# Nanobody mutations against 1857_t:CDS:1

The target is 1857_t:CDS:1 from Diversisporales, possibly a single domain of it.

Target sequence: MYFRYINEEHPGITIEQITGKATELEVESCENISSVKRKFQDKEGIEPENQRLIFKDKPLDDKKMLSEYNIKNGDTLHLVVRLRGGSN

Starting nanobody, numbered sequentially along the chain: DVQLQESGGGLVQAGGSLRLSCAASGSISSFFMMGWWRQAPGKEREFVARIDDDGDTELADSVKGRFTISIDSAENTLALQMNRLKPEDTAVYYCFAVDDGLYWGQGTQVTVSS

Predicted structure:
């Protein structure tokens, strides 16, 4: 009936890895970069210490909020992931 | 600031080989990661290969078995050895490097004629 329930708007961003793989995350503008990395970890199993988040070719500081970088709903961030081998 | 300069591109017959090099302005061992992207006319950029600071590598499926990525510590360069080239490998090849940010080279043209 209703399209996605009107009260379930999910502001989101796309995380595009250097390999071209894209992952959508639900985020809030007041959310800091470390929280985004943990959400990515929850979805993809990569520890935040192995993540480098980049927006418009600039590195993102873990302690800053998305809004401080003017990152908006629907924006794409680039993620560079260190290859650590093996999964546990 | 990091400056990257590609070289080694050119025209080559299908089945041939080329070796691309990427010179960096700083010590190449200090990067978190380096690698190569390529972009053919009218297409989006495509990942080719990467190498991490601990030496681990990843290559795109389309080039596995044909391309090799390596670091030449003596020359302070990143290299891409391209063997058994195909016309679909025709593209501008870009070196990239990551430390606290993402840096791009200017690109070098590789053209593979049939």
């Amino acid at each position: 009936m209703y399209f996605r329930y009107i009260n379930e708007e999910h502001p989101g961003i796309t995380i595009e890895q250097i390999t071209g793989k894209a992952t959508e995350l639900e985020v809030e503008s007041c959310e800091n970069i470390s929280s985004v990395k943990r959400k990515f970890q929850d979805k993809e199993g990569i520890e935040p210490e192995n993540q480098r988040l980049i927006f418009k070719d600039k590195p993102l500081d873990d302690k800053k909020m998305l809004s401080e970088y003017n990152i908006k709903n629907g924006d794409t961030l680039h993620l560079v992931v260190r290859l650590r081998g093996g999964s546990n | 600031d990091v400056q990257l300069q590609e070289s080694g591109g050119g025209l080559v017959q299908a089945g041939g080989s080329l070796r691309l090099s990427c010179a960096a302005s700083g010590s190449i061992s200090s990067f978190f990661m380096m690698g190569w992207w390529r972009q053919a006319p009218g297409k989006e950029r495509e990942f080719v290969a990467r190498i991490d600071d601990d030496g681990d590598t990843e290559l795109a499926d389309s080039v596995k078995g044909r391309f090799t990525i390596s670091i030449d510590s003596a020359e302070n360069t990143l290299a891409l050895q391209m063997n058994r080239l195909k016309p679909e490998d025709t593209a501008v090849y870009y070196c990239f490097a990551v430390d606290d940010g993402l840096y791009w080279g200017q690109g070098t043209q590789v053209t593979v004629s049939s």

All structures and binding outcomes here are computational predictions, not experimental measurements.

1. What do Met33Arg and Asp100Tyr do to the starting nanobody, our first template? The variant scores below it. In the template, Met33 in CDR1 rests on target Val80, and Asp100 in CDR3 on target Pro59. The model cannot place the variant reliably, so its contacts are unknown. An added positive charge may be unwelcome near target Arg82, but the bulky tyrosine could also be responsible.

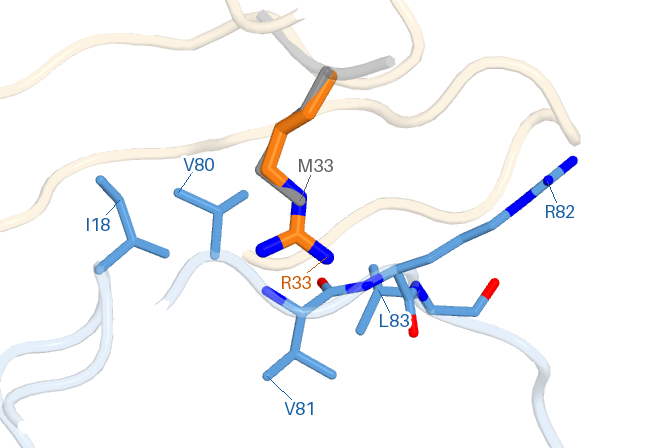
Met33Arg overlaid on the template's pose near target Val80, Val81 and Arg82, with the old side chain gray, the new one orange and target residues blue. In every panel, a dashed line is a polar contact in that particular model; the text goes by what most predictions agree on, which may be fewer bonds.

2. How do Arg50Trp and Glu58Val, both in CDR2, fare? Predicted binding is weaker. The template's Arg50 lies against target Ile18 and Leu83 and hydrogen-bonds to the backbone of target Val81, while Glu58 only grazes the target. No dependable pose emerges for the variant. A rigid tryptophan probably cannot reproduce arginine's combination of long, flexible stem and hydrogen-bonding tip.

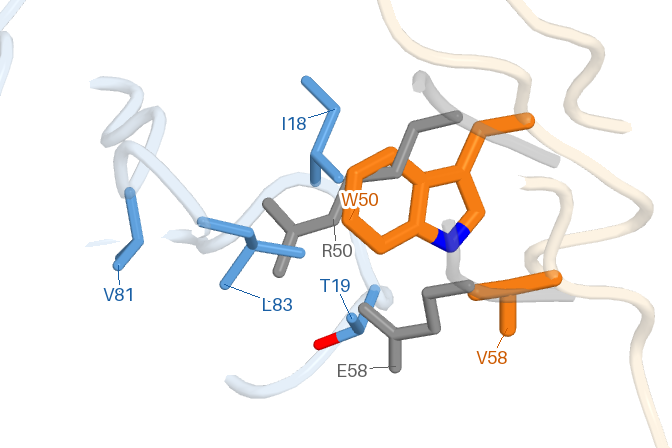
Arg50Trp and Glu58Val with target Ile18, Thr19, Val81 and Leu83.

3. What follows from Met33Gln with Asp99Glu? This variant scores above the template and replaces it. Gln33 keeps methionine's contact with target Val80, and its amide adds a hydrogen bond to the backbone of target Val81. In CDR3, Asp99 only brushed target Arg52, whereas Glu99 hydrogen-bonds to it through its own backbone. Either new bond could account for the gain.

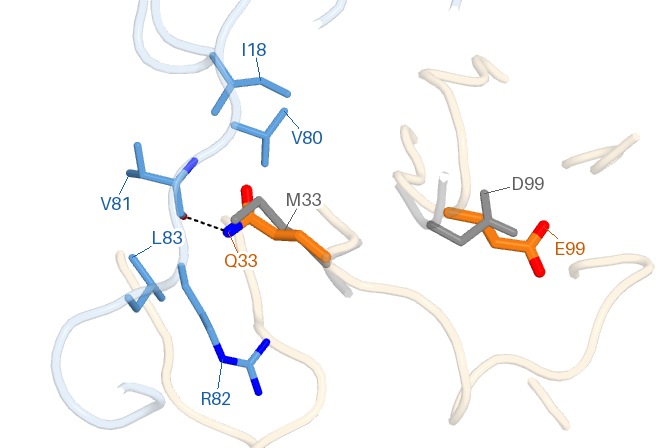
Met33Gln and Asp99Glu with target Val80, Val81 and Arg82.

4. How does the model judge Thr57Asn with Phe96Trp? Predicted binding is stronger, and both mutations enter the template. Position 57 in CDR2 skims target Leu83 before and after. Trp96 in CDR3 sits on target Ile18 as phenylalanine did, and the binder's Val98 now reaches target Ile54. The larger ring plausibly fills this hydrophobic patch better, though its effect is not isolated.

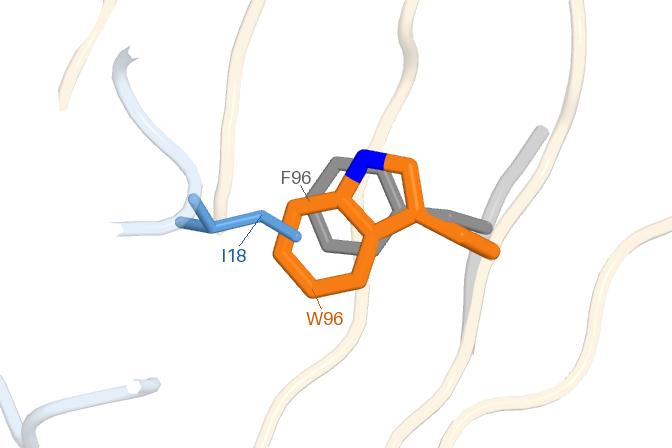
Phe96Trp with target Ile18.

5. What happens with Phe32Tyr, Arg50His and Asn57Ser? The variant is less likely to bind, by the model. In CDR1, Tyr32 keeps phenylalanine's packing on target Arg52, Val80 and Arg82, loses target Val81, and gains hydrogen bonds with target Asn50 and Arg82. Ser57 stays peripheral. His50 retains target Leu83 but gives up target Ile18 and the bond to target Val81, losses that may outweigh the new bonds.

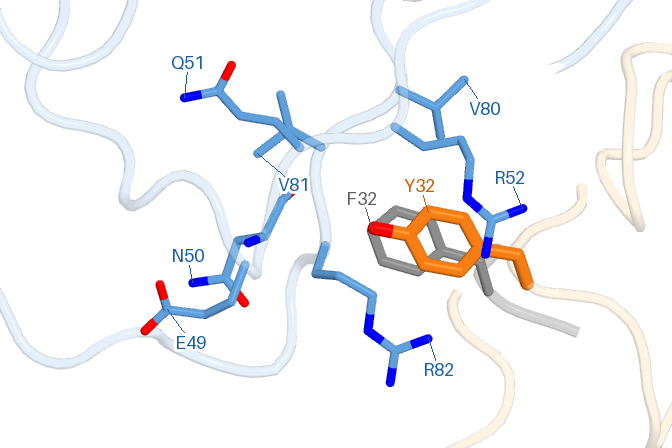
Phe32Tyr with target Asn50, Arg52, Val80 and Arg82.

6. Where do the CDR2 mutations Asp52Gln, Asp54Asn and Asp56Met leave the design? It scores above the template and becomes the new one. Gln52 preserves the packing on target Arg82 and Leu83 and the bond to the latter's backbone. Asn54 gives up a salt bridge to target Arg82. Met56 extends beyond target Leu83 to Arg84 and Gly85, and the backbone of the binder's Phe32 gains a bond to target Arg82. These additions seem to more than repay the salt bridge.

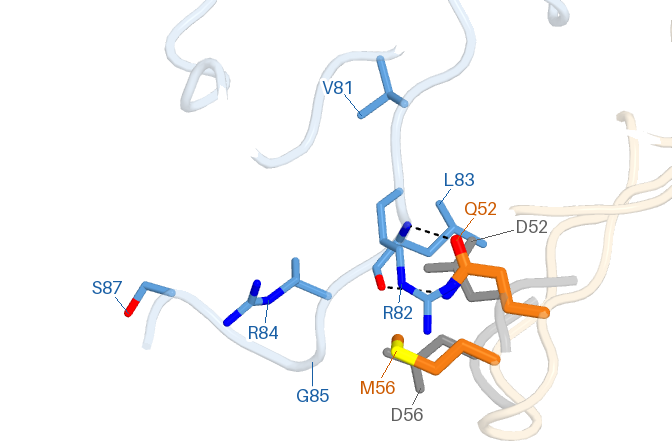
Asp52Gln and Asp56Met with target Arg82, Leu83, Arg84 and Gly85.

7. What if Gln52Asp, Met56Asp and Trp96Phe restore three starting residues? Predicted binding is weaker. Positions 52 and 96 keep their partners, but the short Asp56 reaches only target Leu83. The binder also loses Phe32's bond to target Arg82 and Val98's contact with target Ile54. This fits a benefit from the longer methionine and larger tryptophan, without separating them.

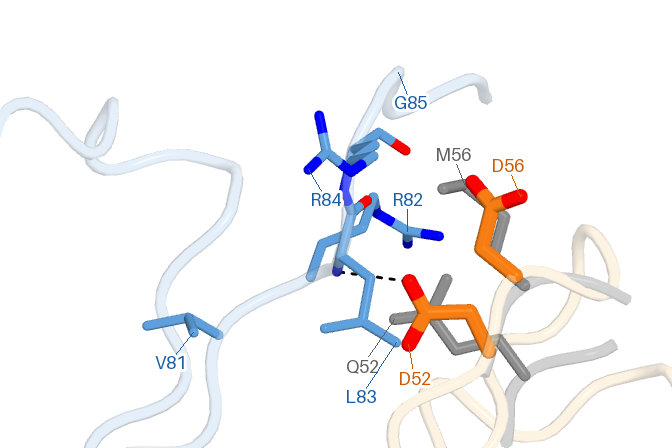
Gln52Asp and Met56Asp with target Arg82, Leu83, Arg84 and Gly85.

8. How do Asp100Gln and Leu102Val in CDR3 compare with the template? They score far below it. Position 100 is marginal with either residue. Leu102 touched target Ile18 and Ile54 and made a backbone-to-backbone bond with target Asp57, but the shorter valine keeps only Ile54. In the framework, Trp37 loses its bond to target Ile18 and Phe47 leaves target Thr19. Although Trp96 gains target Val80, this side of the interface appears to loosen.

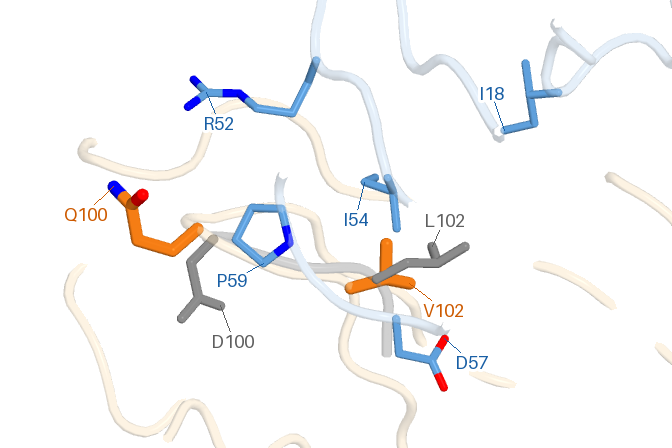
Leu102Val and Asp100Gln with target Ile18, Ile54, Asp57 and Pro59.

9. What is the effect of Asn54Gly, Met56Phe and Trp96Leu? By the model, the variant is much less likely to bind. Gly54 loses an already faint contact, Phe56 meets only target Leu83, and Leu96 scarcely reaches target Ile18. The binder's Asp53 loses its salt bridge to target Arg82, and Trp37 its bond to target Ile18. Hydrophobicity alone seems insufficient at 56 and 96, where reach and shape probably matter too.

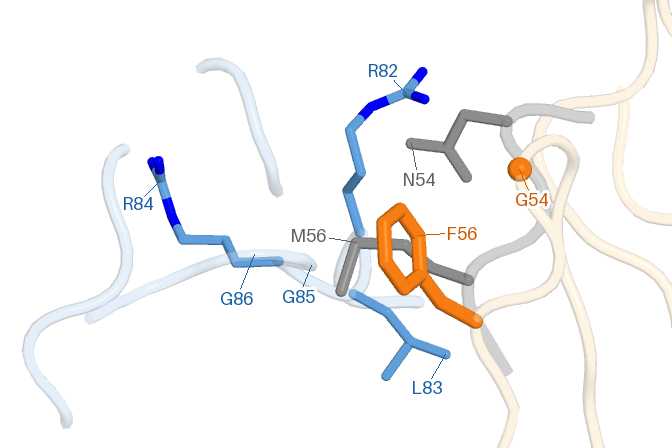
Met56Phe and Asn54Gly with target Arg82, Leu83, Arg84 and Gly85.

10. What comes of Val98Tyr with Asp100Gly? The variant scores about level with the template, which is retained. Tyr98 keeps valine's packing on target Ile54 and Val80 and adds target Arg52. Gly100 only brushes target Pro59, and Phe32's backbone bond to target Arg82 disappears. Position 98 apparently has room for a ring, with gains and losses perhaps cancelling.

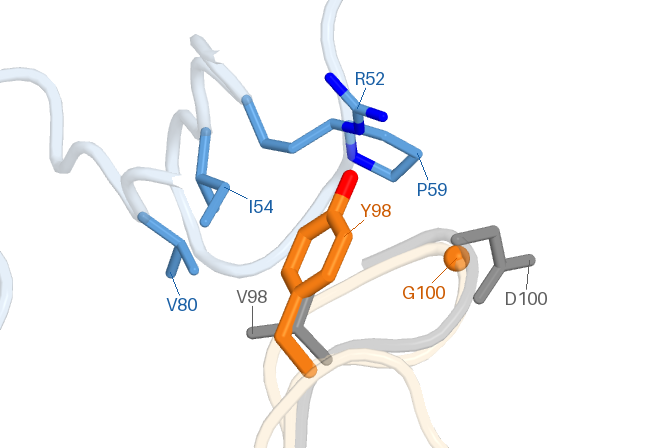
Val98Tyr and Asp100Gly with target Arg52, Ile54, Pro59 and Val80.

11. How does the design respond to Phe32Gln and Asp53Glu? Its predicted binding is weaker. Glu53 in CDR2 maintains the salt bridge to target Arg82. Gln32 hydrogen-bonds to target Arg52 but abandons the ring's packing on target Arg52, Val80 and Arg82, along with the backbone bond to the last. A flat ring suits valine and the stems of arginines, so its removal is the likelier cause.

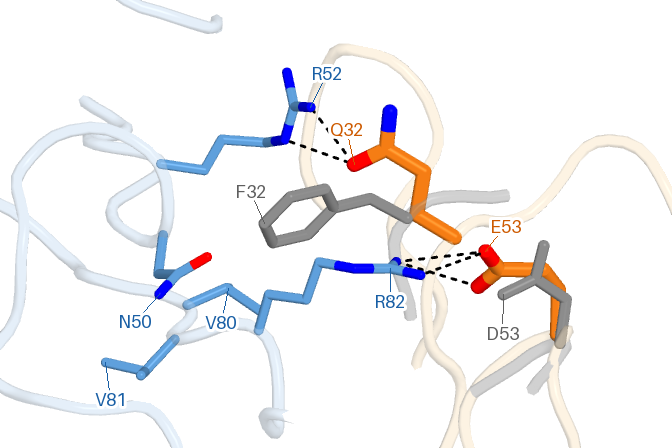
Phe32Gln and Asp53Glu with target Arg52, Val80 and Arg82.

12. What does the model make of Arg50Leu with Asp100Glu? The pair scores below the template. Glu100 stays at the fringe. Leu50 touches target Leu83 but misses target Ile18, and its side chain cannot hydrogen-bond to target Val81. The binder's Phe32 also lets go of target Arg82, and Trp37 loses its bond to target Ile18. Arg50 may therefore help seat its neighbors.

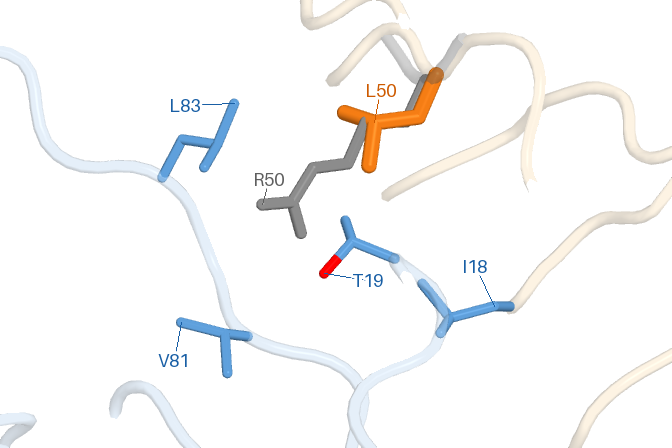
Arg50Leu with target Ile18, Val81 and Leu83.

13. What results from Gln33Asn, Asp53Glu and Leu102Trp? Predicted binding is much weaker. Asn33, a carbon shorter than glutamine, hardly reaches target Val80 and loses the bond to target Val81. Glu53 keeps the salt bridge. Trp102 adds target His78 and Val80 to its packing but forfeits the backbone bond with target Asp57, and the hydrogen bonds from Phe32 and Trp37 vanish. The extra bulk probably cannot make up for these bonds.

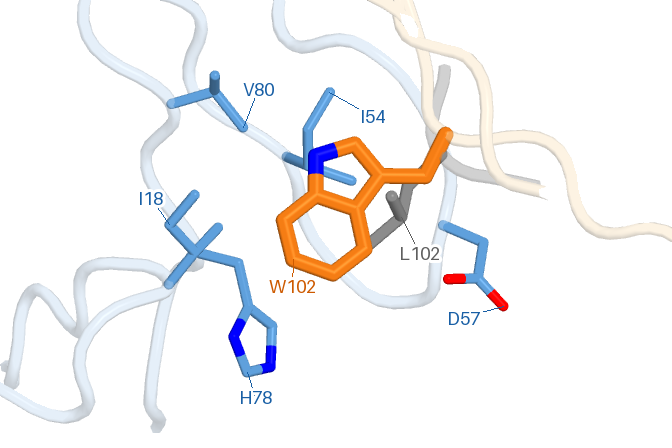
Leu102Trp with target Ile18, Ile54, Asp57, His78 and Val80.

14. Where do Arg50Pro, Asn54His and Glu58Met land? They score far below the template. Pro50 keeps only target Leu83, His54 finds no lasting partner, and Met58 settles on target Leu83. The binder shifts, so that its Ile28 and Phe31 backbones bond to target Arg84 while the Phe32 and Trp37 bonds break. Proline removes arginine's contacts with target Ile18 and Val81 and may also distort the binder's strand.

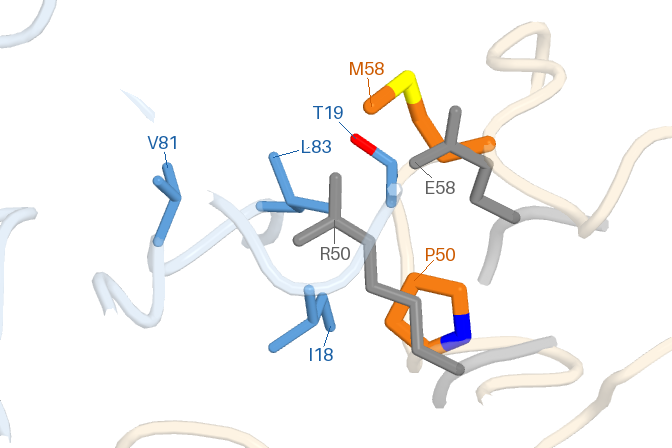
Arg50Pro and Glu58Met with target Ile18, Thr19, Val81 and Leu83.

15. How do Phe32Tyr and Arg50Tyr perform together? The variant is far less likely to bind, by the model. Tyr32 packs much as phenylalanine did but lacks the backbone bond to target Arg82. Tyr50, like histidine, leucine and proline before it, holds target Leu83 while losing target Ile18 and Val81. That recurring pattern points to arginine's importance, although Tyr32 may share the blame.

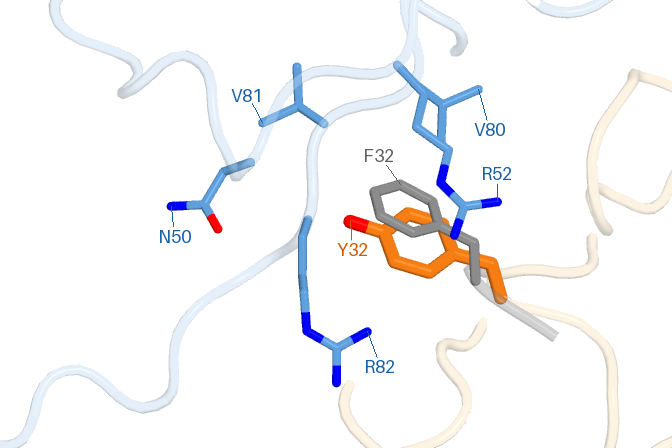
Phe32Tyr with target Arg52, Val80 and Arg82.

16. What about Phe32Tyr combined with Asp53Glu and Leu102Tyr? Predicted binding is far weaker. The mutations alter both a pair of residues that hold target Arg82 and the leucine that meets target Ile18, Ile54 and Asp57. The model offers no trustworthy pose, so contacts cannot explain the drop. Position 102 is a suspect, since its other replacements also accompanied large declines.

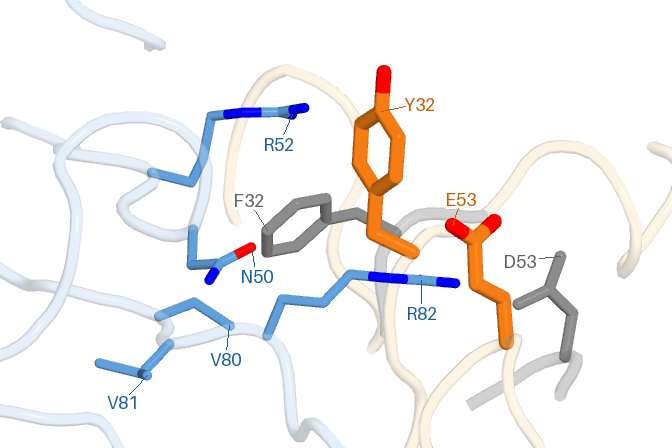
Phe32Tyr and Asp53Glu overlaid on the template's pose near target Arg52, Val80 and Arg82.

17. What do Phe32Trp and Met56Ser bring? The variant scores below the template. Trp32 keeps phenylalanine's contacts and spreads onto target Asn50 and Val81. Ser56 stays on target Leu83 but trades packing on target Arg84 and Gly85 for bonds to the backbone of target Arg84 and Gly86. The binder's Val98 leaves target Ile54. The contacts give no clear explanation, though exposed hydrogen bonds compete with water and may be worth less than methionine's packing.

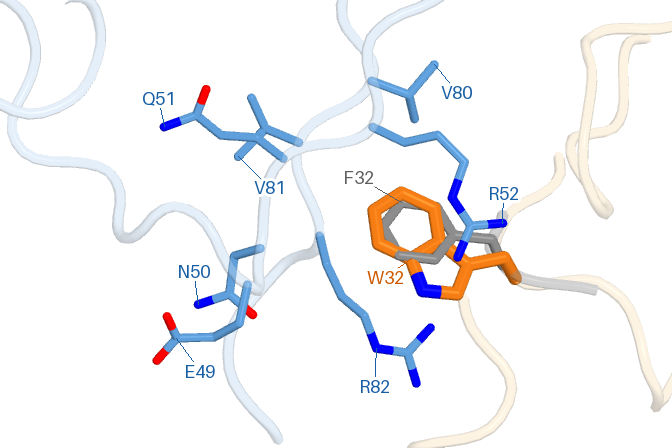
Phe32Trp with target Asn50, Arg52, Val80, Val81 and Arg82.

18. How does a variant with Gln33Leu, Met56Ile and Trp96Gly fare? Its predicted binding is much weaker. Leu33 still touches target Val80 but has no amide to offer target Val81. The branched Ile56 reaches only target Leu83, and Gly96 leaves target Ile18 altogether. The bonds from Trp37 to target Ile18 and from Leu102 to target Asp57 also go, perhaps because removing the tryptophan ring leaves a cavity.

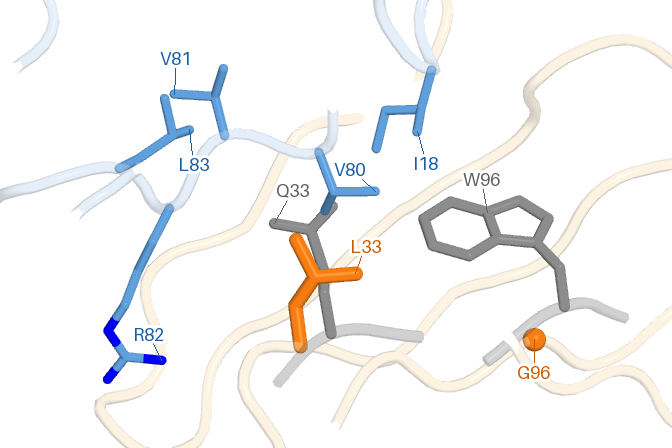
Gln33Leu and Trp96Gly with target Ile18, Val80 and Val81.

19. What happens with Phe32Trp, Gln52Asp and Asn54Asp? The model rates the variant less likely to bind. Trp32 spreads onto target Asn50, Gln51 and Val81 but loses the backbone bond to target Arg82. Asp52 adds a bond to the backbone of target Arg84, and Asp54 rests on that residue without regaining its salt bridge. Met56 slips off target Gly85, and Val98 off target Ile54. With gains and losses mixed, the cause is unclear.

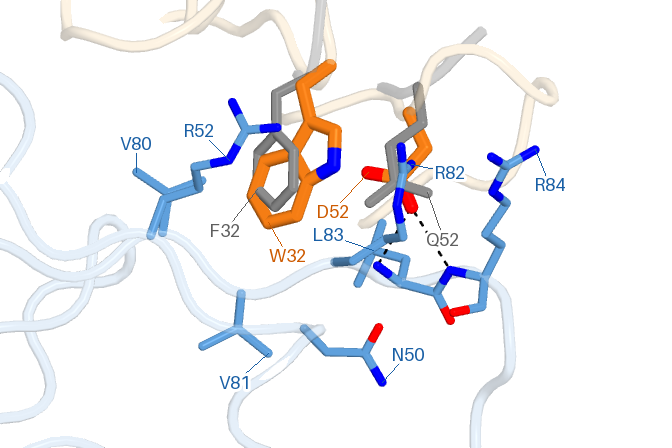
Phe32Trp and Gln52Asp with target Arg52, Val80, Arg82, Leu83 and Arg84.

The best design overall is variant 6, carrying Met33Gln, Asp52Gln, Asp54Asn, Asp56Met, Thr57Asn, Phe96Trp and Asp99Glu. Its predicted binding is far stronger than the starting nanobody's, and the model is moderately confident in its interface.

Final sequence: DVQLQESGGGLVQAGGSLRLSCAASGSISSFFQMGWWRQAPGKEREFVARIQDNGMNELADSVKGRFTISIDSAENTLALQMNRLKPEDTAVYYCWAVEDGLYWGQGTQVTVSS

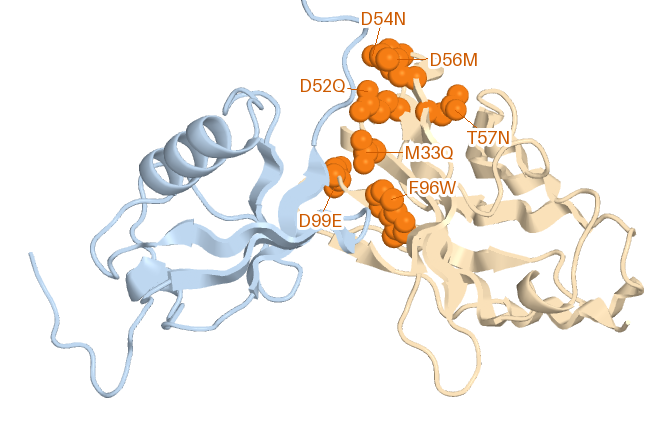
The final complex, with the target pale blue, the binder pale orange and the side chains that differ from the start shown as orange spheres.

The predictions favor a binder that covers the target's hydrophobic Ile18, Ile54, Val80 and Leu83 while hydrogen-bonding to the nearby backbone. Because mutations always came in groups, each preference is an inference.

Along the target's stretch from Val80 to Gly85, they favor phenylalanine at binder position 32 for packing, and glutamine at 33 and arginine at 50 for polar tips that reach the target's Val81 backbone. Gln52 bonds to the target's Leu83 backbone, as aspartate also can. An acidic residue at 53 pairs with target Arg82, and a long, flexible methionine at 56 follows the target out to Gly85.

Around target Ile18 and Ile54, the model favors a large aromatic at binder position 96 and leucine at 102, whose backbone pairs with target Asp57, supported by framework Trp37 and Phe47. Position 98 appears to accept valine or tyrosine, and the backbone of Glu99 engages target Arg52. Positions 54, 57 and 100 contribute little direct contact.

The predictions argue against replacing the binder's Arg50, Phe32 or Leu102, shrinking Trp96, or giving up the reach of Gln33 and Met56. Larger rings that touch more of the target are best avoided where they come at the cost of backbone hydrogen bonds.